Recognition of a pyridoxamine 5'-phosphate oxidase family protein by a helical minibinder

The binder covers a patch of β-strands and an adjoining loop on a pyridoxamine 5'-phosphate oxidase family protein from Actinomadura logoneensis. Valine, alanine, threonine and proline make up much of this largely nonpolar surface, which also carries several arginines.

Target sequence: MLVDEGRDVLGRAECLELMRSVRLGRVVFTWRALPAVWPTAFVLDGRSVVFRVAAGSPVEAALRDETVVAFQTDAIEPGGERGWSVTTVGRVRAVRDPAETARLDALFPPRSPDAASERYLRLDCDRLTGTRFSASPRATATPAPLAP

Starting minibinder, 69 residues: GIIEELKRLHRELIREVSKALPLSDGEKRQFQSIGNILEEVFDKISGGDAEKLIAEVEEAIPYYKALQQ

In silico complex, binder last:
């Protein structure tokens, strides 16, 4: 196990709590061999990340059932001195059950009336890796004022 | 095995893209960070998916090498 200097490893319960405190994350995957990052609103539904993709979109095509992706959330804490990051890796599955779709509709903001049909994709958070780190290490490089 | 070969090739692709594109030092660091996350993804893919991705990476590397001329 490698431990980053200056980072604190977070337990699972704290990772889940932090994920619930934000509304934006990012899906990390490959597209035509290249790294791709898709920012998206999401909901933590029990032990799963759920997000929406437009039907027929290139992102939907890249994220077919059983595609392995990473999902990452992060934030800078109040005060700006510390931040955190939580990452999970897992397989994406489309939500196909109409009852589950209806339930998820209540958890997400209303869809745009002009939007194409959207699909929910689900990613289990069985394994979470979380760290807390210095967000502004150079913020302490300002010369100290004259000692009292 | 095949996952370690994929990681090695993907690291090479990341290097060649970083050389080929006019990226700042910060952008190169971010690109490398995304690559590191993807290695965790590679640890969970099937051998068949790894073979497919290896073929895609092998096709992409010479393209980015050529862009450096």

The binder's second helix lies across the strands, from target Pro35 and Val37, over Val28 and Thr30, to Val68 and Val89. Its first and third helices meet the target around Ala33 and Leu34. All structures and binding changes described here come from computation, and none has been measured at the bench. Each round modifies the running best, initially the starting design, and is compared with it.

Round 1. V57Y replaces a valine in the binder's third helix that only grazes target Ala33. Predicted binding is greatly reduced. The tyrosine does rest against Ala33, but binder His10 loses its hydrogen bond to that residue's backbone, binder Leu53 leaves target Thr30, and binder Lys44 is no longer near target Arg127. The ring probably needs more room than the site offers and displaces its neighbours.

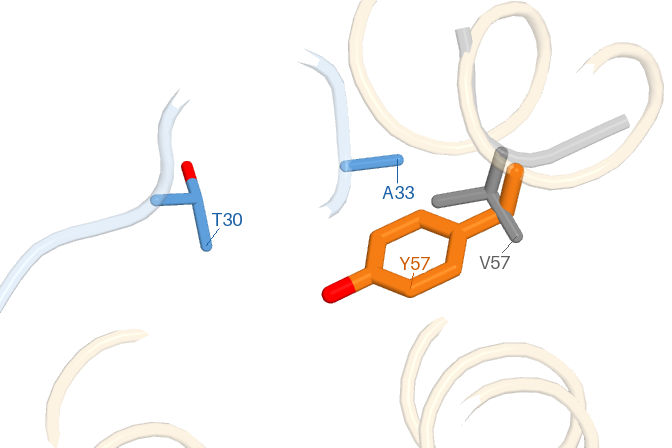
V57Y beside target Thr30 and Ala33, with the old side chain in gray, the new one in orange and target residues in blue. The close-ups each come from a single predicted structure, whose polar contacts are dashed; the text counts only contacts that most of the models share.

Round 2. F31I/V41M alters the second helix, where Phe31 lies on target Pro35 and Val41 on target Val68, Val69 and Ala70. The result is a large predicted loss, and the binder can no longer be placed reliably. Isoleucine may fall short of the proline, or methionine may crowd the strand; the two effects cannot be separated.

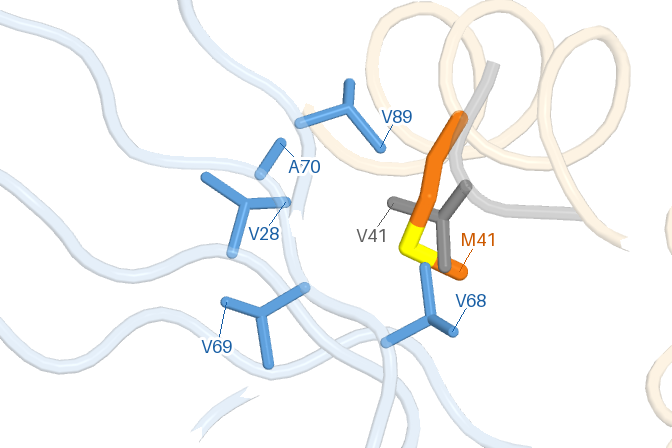
V41M with target Val28, Val68, Val69, Ala70 and Val89.

Round 3. L38P/E40T changes two more second-helix residues. Leu38 nestles among target Val28, Phe29, Thr30 and Pro35, while Glu40 just reaches target Val89. The pair is predicted to impair binding severely, leaving no dependable bound arrangement. Proline lacks the amide hydrogen that a helix needs and is the likelier culprit, although it is not tested alone.

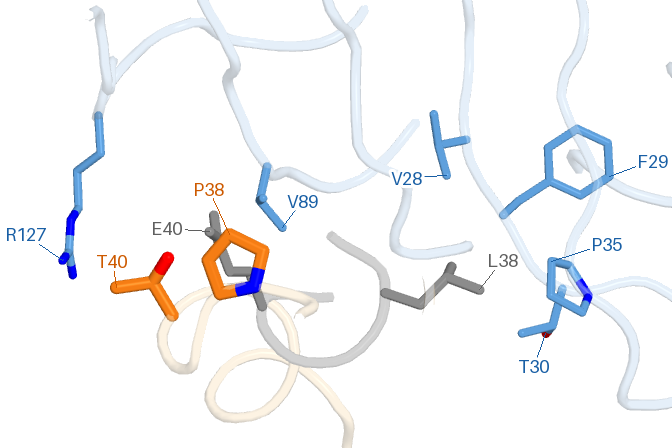
L38P/E40T overlaid on the earlier design's pose, near target Val28, Thr30, Pro35 and Val89.

Round 4. V41Y puts an aromatic ring in place of the valine that sits on target Val68, Val69 and Ala70. Predicted binding falls sharply, and the variant's position on the target is uncertain. The helix seems to run close to the strand here, with space for a compact side chain but too little for tyrosine.

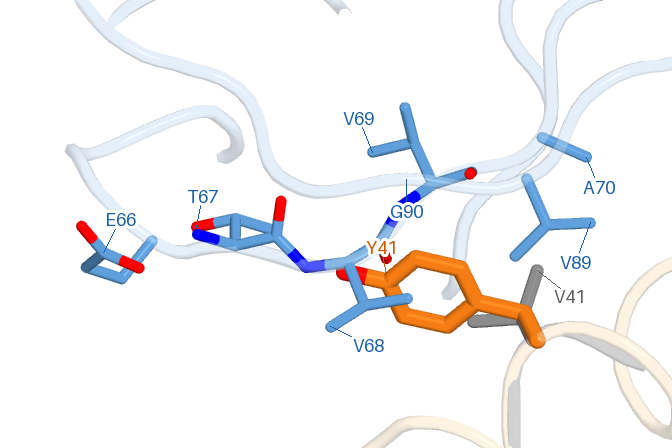
V41Y superimposed on the earlier design's pose, with target Val68, Val69, Ala70 and Val89.

Round 5. E40Y exchanges the glutamate that skims target Val89 for tyrosine. Predicted binding is reduced. The tyrosine makes the same marginal contact despite its larger surface, so the contacts do not explain the loss.

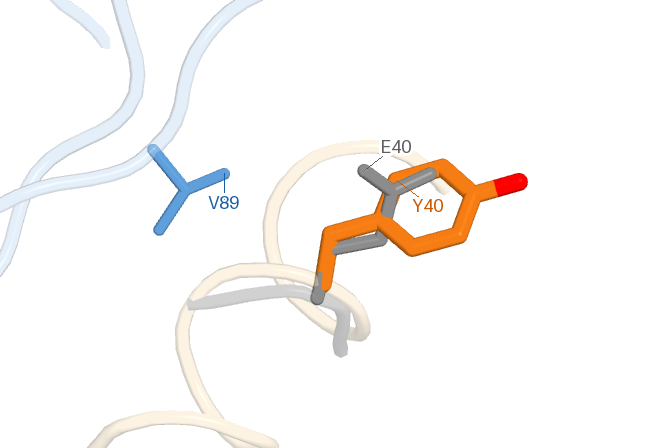
E40Y next to target Val89.

Round 6. V57L adds one carbon to the side chain that brushes target Ala33. This brings a predicted loss. Binder Leu57 and Glu56 now both press on Ala33, but binder His10 gives up its hydrogen bond there and binder Ile34 parts from target Pro35. As with tyrosine, though less severely, added bulk appears to gain local contact at the expense of the wider fit.

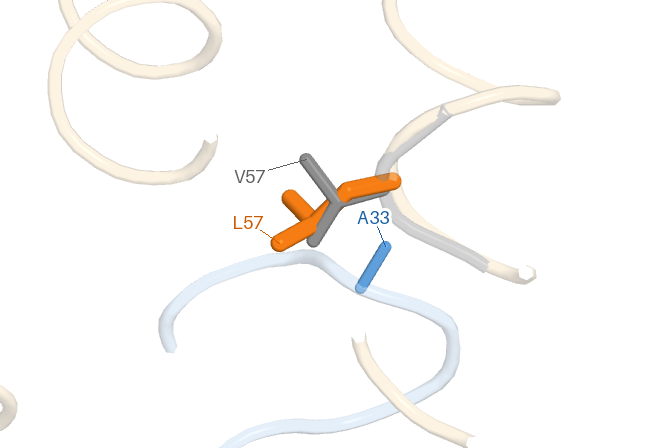
V57L beside target Ala33.

Round 7. L13F/E40K enlarges a first-helix leucine that lies against target Ala33 and Leu34, and reverses the charge of the glutamate near target Val89. Predicted binding is much reduced, and no trustworthy complex emerges. Phenylalanine might crowd the loop, and lysine might be repelled by the target's arginines, but neither substitution can be blamed individually.

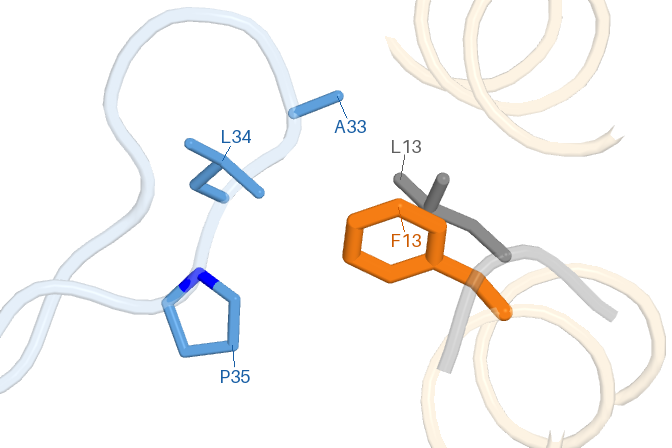
L13F with target Ala33, Leu34 and Pro35.

Round 8. E40I/K44N removes two charges from the second helix. Glu40 has only a glancing contact with target Val89; Lys44 rests on that valine, forms a backbone hydrogen bond with target Arg91, and lies near the like charge of target Arg127. Predicted binding is essentially unchanged, and the starting design remains the running best. Both new side chains lie against Val89, and Asn44 hydrogen-bonds to Arg127. These contacts look favorable, and it is unclear why they yield no net gain.

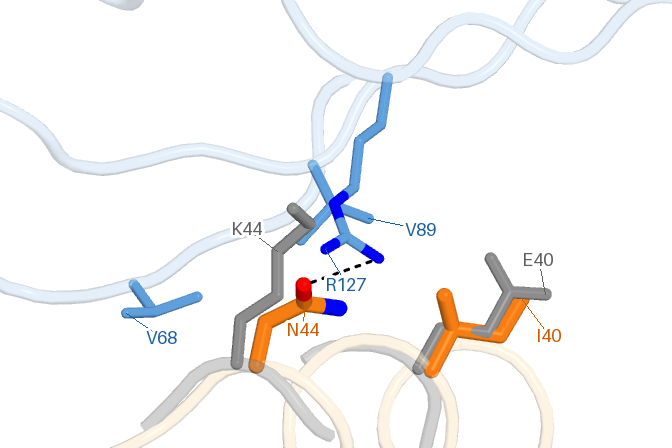
E40I/K44N with target Val68, Val89 and Arg127.

Round 9. L38V shortens the leucine held among target Val28, Phe29, Thr30 and Pro35. A large predicted loss follows. Valine keeps only the contact with Pro35, while binder Lys44 loses its backbone bond to target Arg91 and binder Leu53 separates from target Thr30. Nonpolar character alone is evidently insufficient: leucine's reach probably helps to seat the whole binder, and valine is also less suited to a helix.

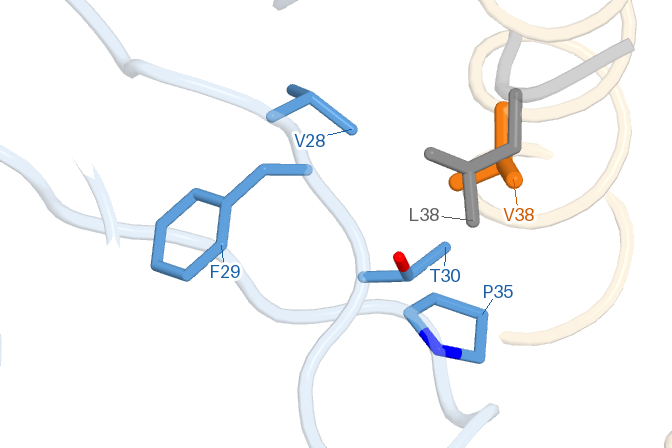
L38V among target Val28, Phe29, Thr30 and Pro35.

Round 10. L53M swaps the third-helix leucine that leans on target Thr30 for an unbranched side chain. The substitution is predicted to impair binding greatly. Methionine scarcely meets Thr30, and binder Glu56 loses its hydrogen bond to the backbone of target Ala33. Leucine's branched shape may brace this helix beside the loop in a way that flexible methionine cannot.

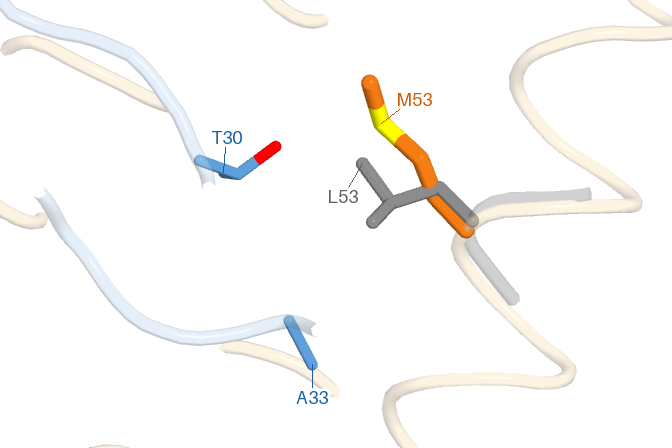
L53M near target Thr30 and Ala33.

Round 11. H10L replaces the first-helix histidine that hydrogen-bonds to the backbone of target Ala33. Predicted binding drops steeply, with no well-defined placement for the binder. A leucine side chain cannot form that bond, so it may leave a polar backbone group covered but unpaired. The loss of the same bond with both larger residues at position 57 is consistent with its importance.

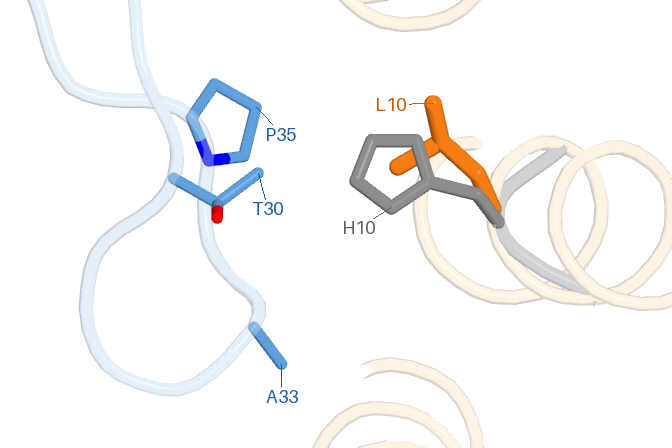
H10L overlaid on the earlier design's pose, with target Thr30, Ala33 and Pro35.

Round 12. K44E reverses the charge of the lysine that lies on target Val89, makes a backbone bond with target Arg91 and sits close to target Arg127. Predicted binding is improved, and the variant becomes the running best. Glu44 keeps the Val89 and Arg91 interactions, and now lies against Arg127 and forms a salt bridge with it. Turning repulsion into attraction is the likely source of the gain. The neutral asparagine of round 8, tested with E40I, offered Arg127 only a hydrogen bond.

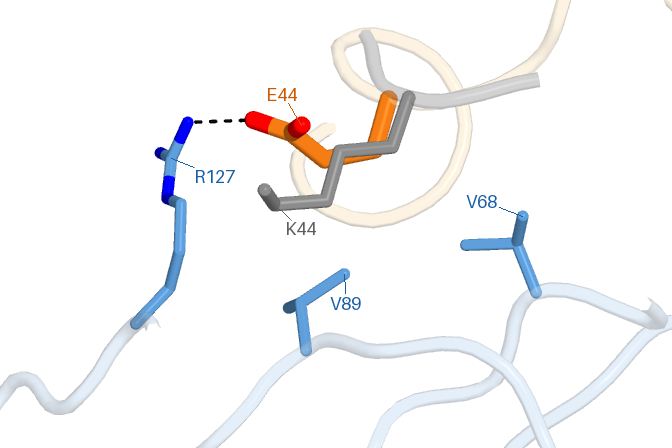
K44E with target Val68, Val89 and Arg127.

Round 13. E40L/V57G is made in the design carrying K44E, where Glu40 lightly touches target Thr87, Val89 and Thr129, and Val57 grazes target Ala33. The predicted loss is large. Leu40 skims Thr87 and Val89 and Gly57 stays at the fringe of Ala33, but binder Glu44 loses its backbone bond to target Arg91. Glycine could loosen the third helix, though this round alone cannot assign the cause.

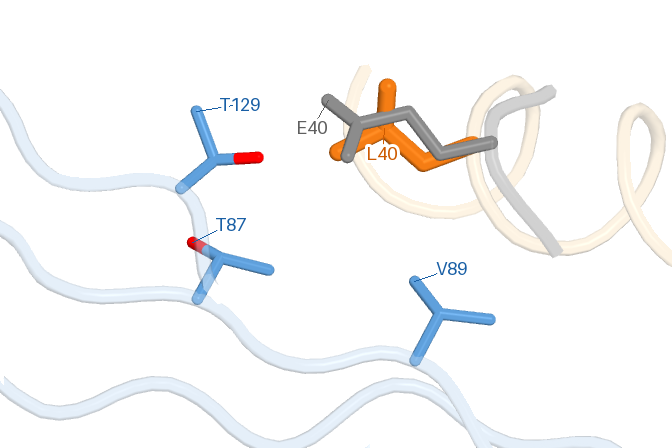
E40L near target Thr87, Val89 and Thr129.

Round 14. L38G/E56I removes the leucine side chain that meets target Val28, Phe29, Thr30 and Pro35, and replaces the glutamate bonded to the backbone of target Ala33. Predicted binding is greatly reduced, and the bound geometry is unresolved. Glycine presumably leaves a cavity, and isoleucine has no side-chain group for hydrogen bonding. Either could account for the result.

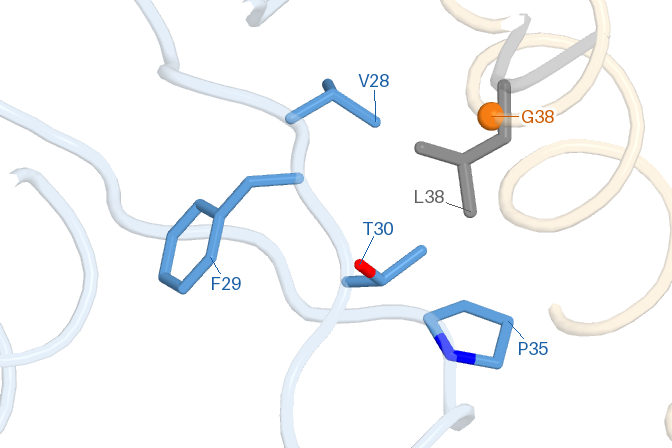
L38G superimposed on the earlier design's pose, with target Val28, Phe29, Thr30 and Pro35.

Round 15. E40L alone replaces the glutamate at the edge of target Thr87, Val89 and Thr129. It gives a predicted gain and joins K44E in the running best. Leucine still only brushes Thr87 and Val89, so the contacts offer little explanation. It favors helices and removes a negative charge one turn from binder Glu44, which may help; the unfavorable tyrosine of round 5 was bulkier and had Lys44 as its neighbour. The comparison also points to V57G as the cause of the loss in round 13.

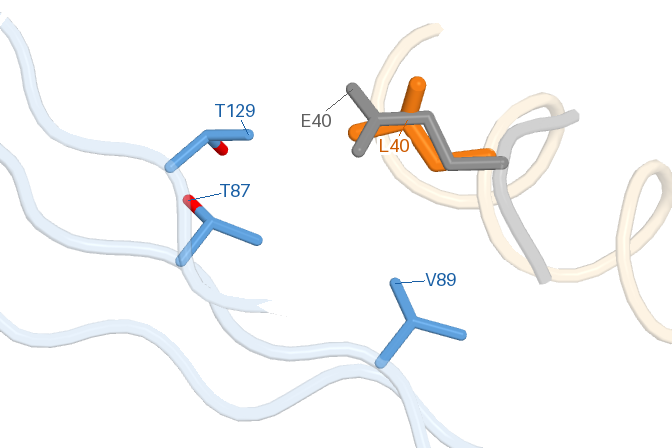
E40L with target Thr87, Val89 and Thr129.

Round 16. L38Y/E56M places a ring where leucine meets target Val28, Phe29, Thr30 and Pro35, and replaces Glu56, which in the running best only skirts target Arg32 and Ala33. The pair is predicted to impair binding severely, and no credible docked arrangement is found. Tyrosine may overfill a site that valine underfills, but a contribution from E56M cannot be excluded.

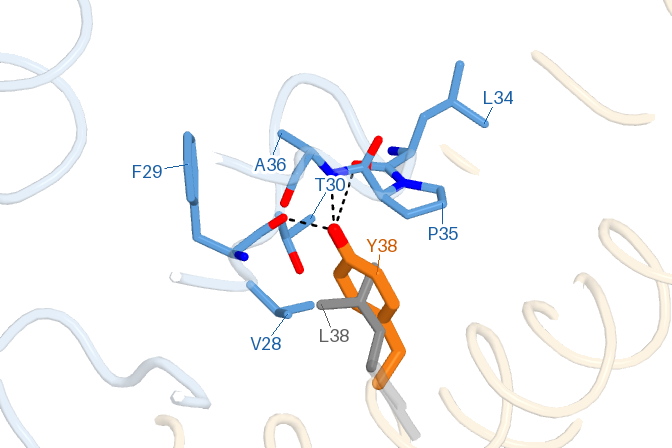
L38Y among target Val28, Phe29, Thr30, Leu34, Pro35 and Ala36.

Round 17. L23M/I45M changes two binder loop residues. Leu23 has no persistent contact with the target, whereas Ile45 rests on target Val68. Predicted binding is improved, and both substitutions are kept. Met45 still lies on Val68, and Met23 finds no lasting partner on the target. The flexible Met45 may adapt better to the valine, but the contacts show no clear difference and neither substitution is tested separately.

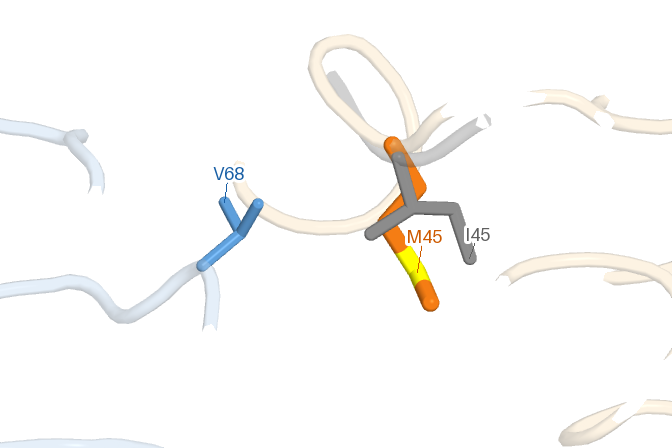
I45M beside target Val68.

The best design overall is that of round 17, which carries L23M/E40L/K44E/I45M. Its predicted binding is greatly improved over the start, and its interface is modelled with confidence.

Final sequence: GIIEELKRLHRELIREVSKALPMSDGEKRQFQSIGNILELVFDEMSGGDAEKLIAEVEEAIPYYKALQQ

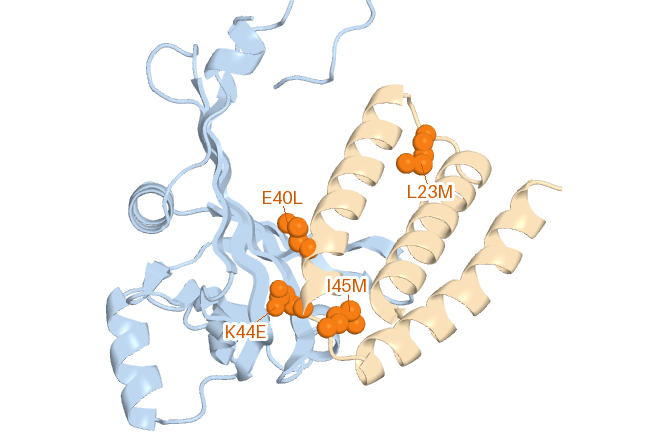
The whole final complex, with the target in pale blue, the binder in pale orange and the side chains that differ from the start as orange spheres.

The predictions favor a binder that covers this surface with closely fitted nonpolar side chains. At the centre, binder Leu38 spans target Val28, Phe29, Thr30 and Pro35, compact Val41 sits on target Val68 to Ala70, and branched Leu53 meets target Thr30. Binder Leu13, Phe31, Ile34, Ile37, Phe42 and Tyr64 complete the cover, although their individual contributions are untested. Polar groups are favored where the target offers a partner: binder His10, and possibly Glu56, for the backbone of target Ala33, and an acidic residue at binder position 44 for target Arg127. At the rim, leucine is preferred to glutamate at binder position 40 when Glu44 is present, and methionines at 23 and 45 are favored as a pair.

The predictions argue against shortening binder Leu38, placing a bulky ring at 41, exchanging Leu53 for methionine or removing the hydrogen-bonding side chain at 10. Binder position 57 does best as valine among the residues tried: it hardly meets the target, yet both larger and smaller replacements disturb contacts elsewhere.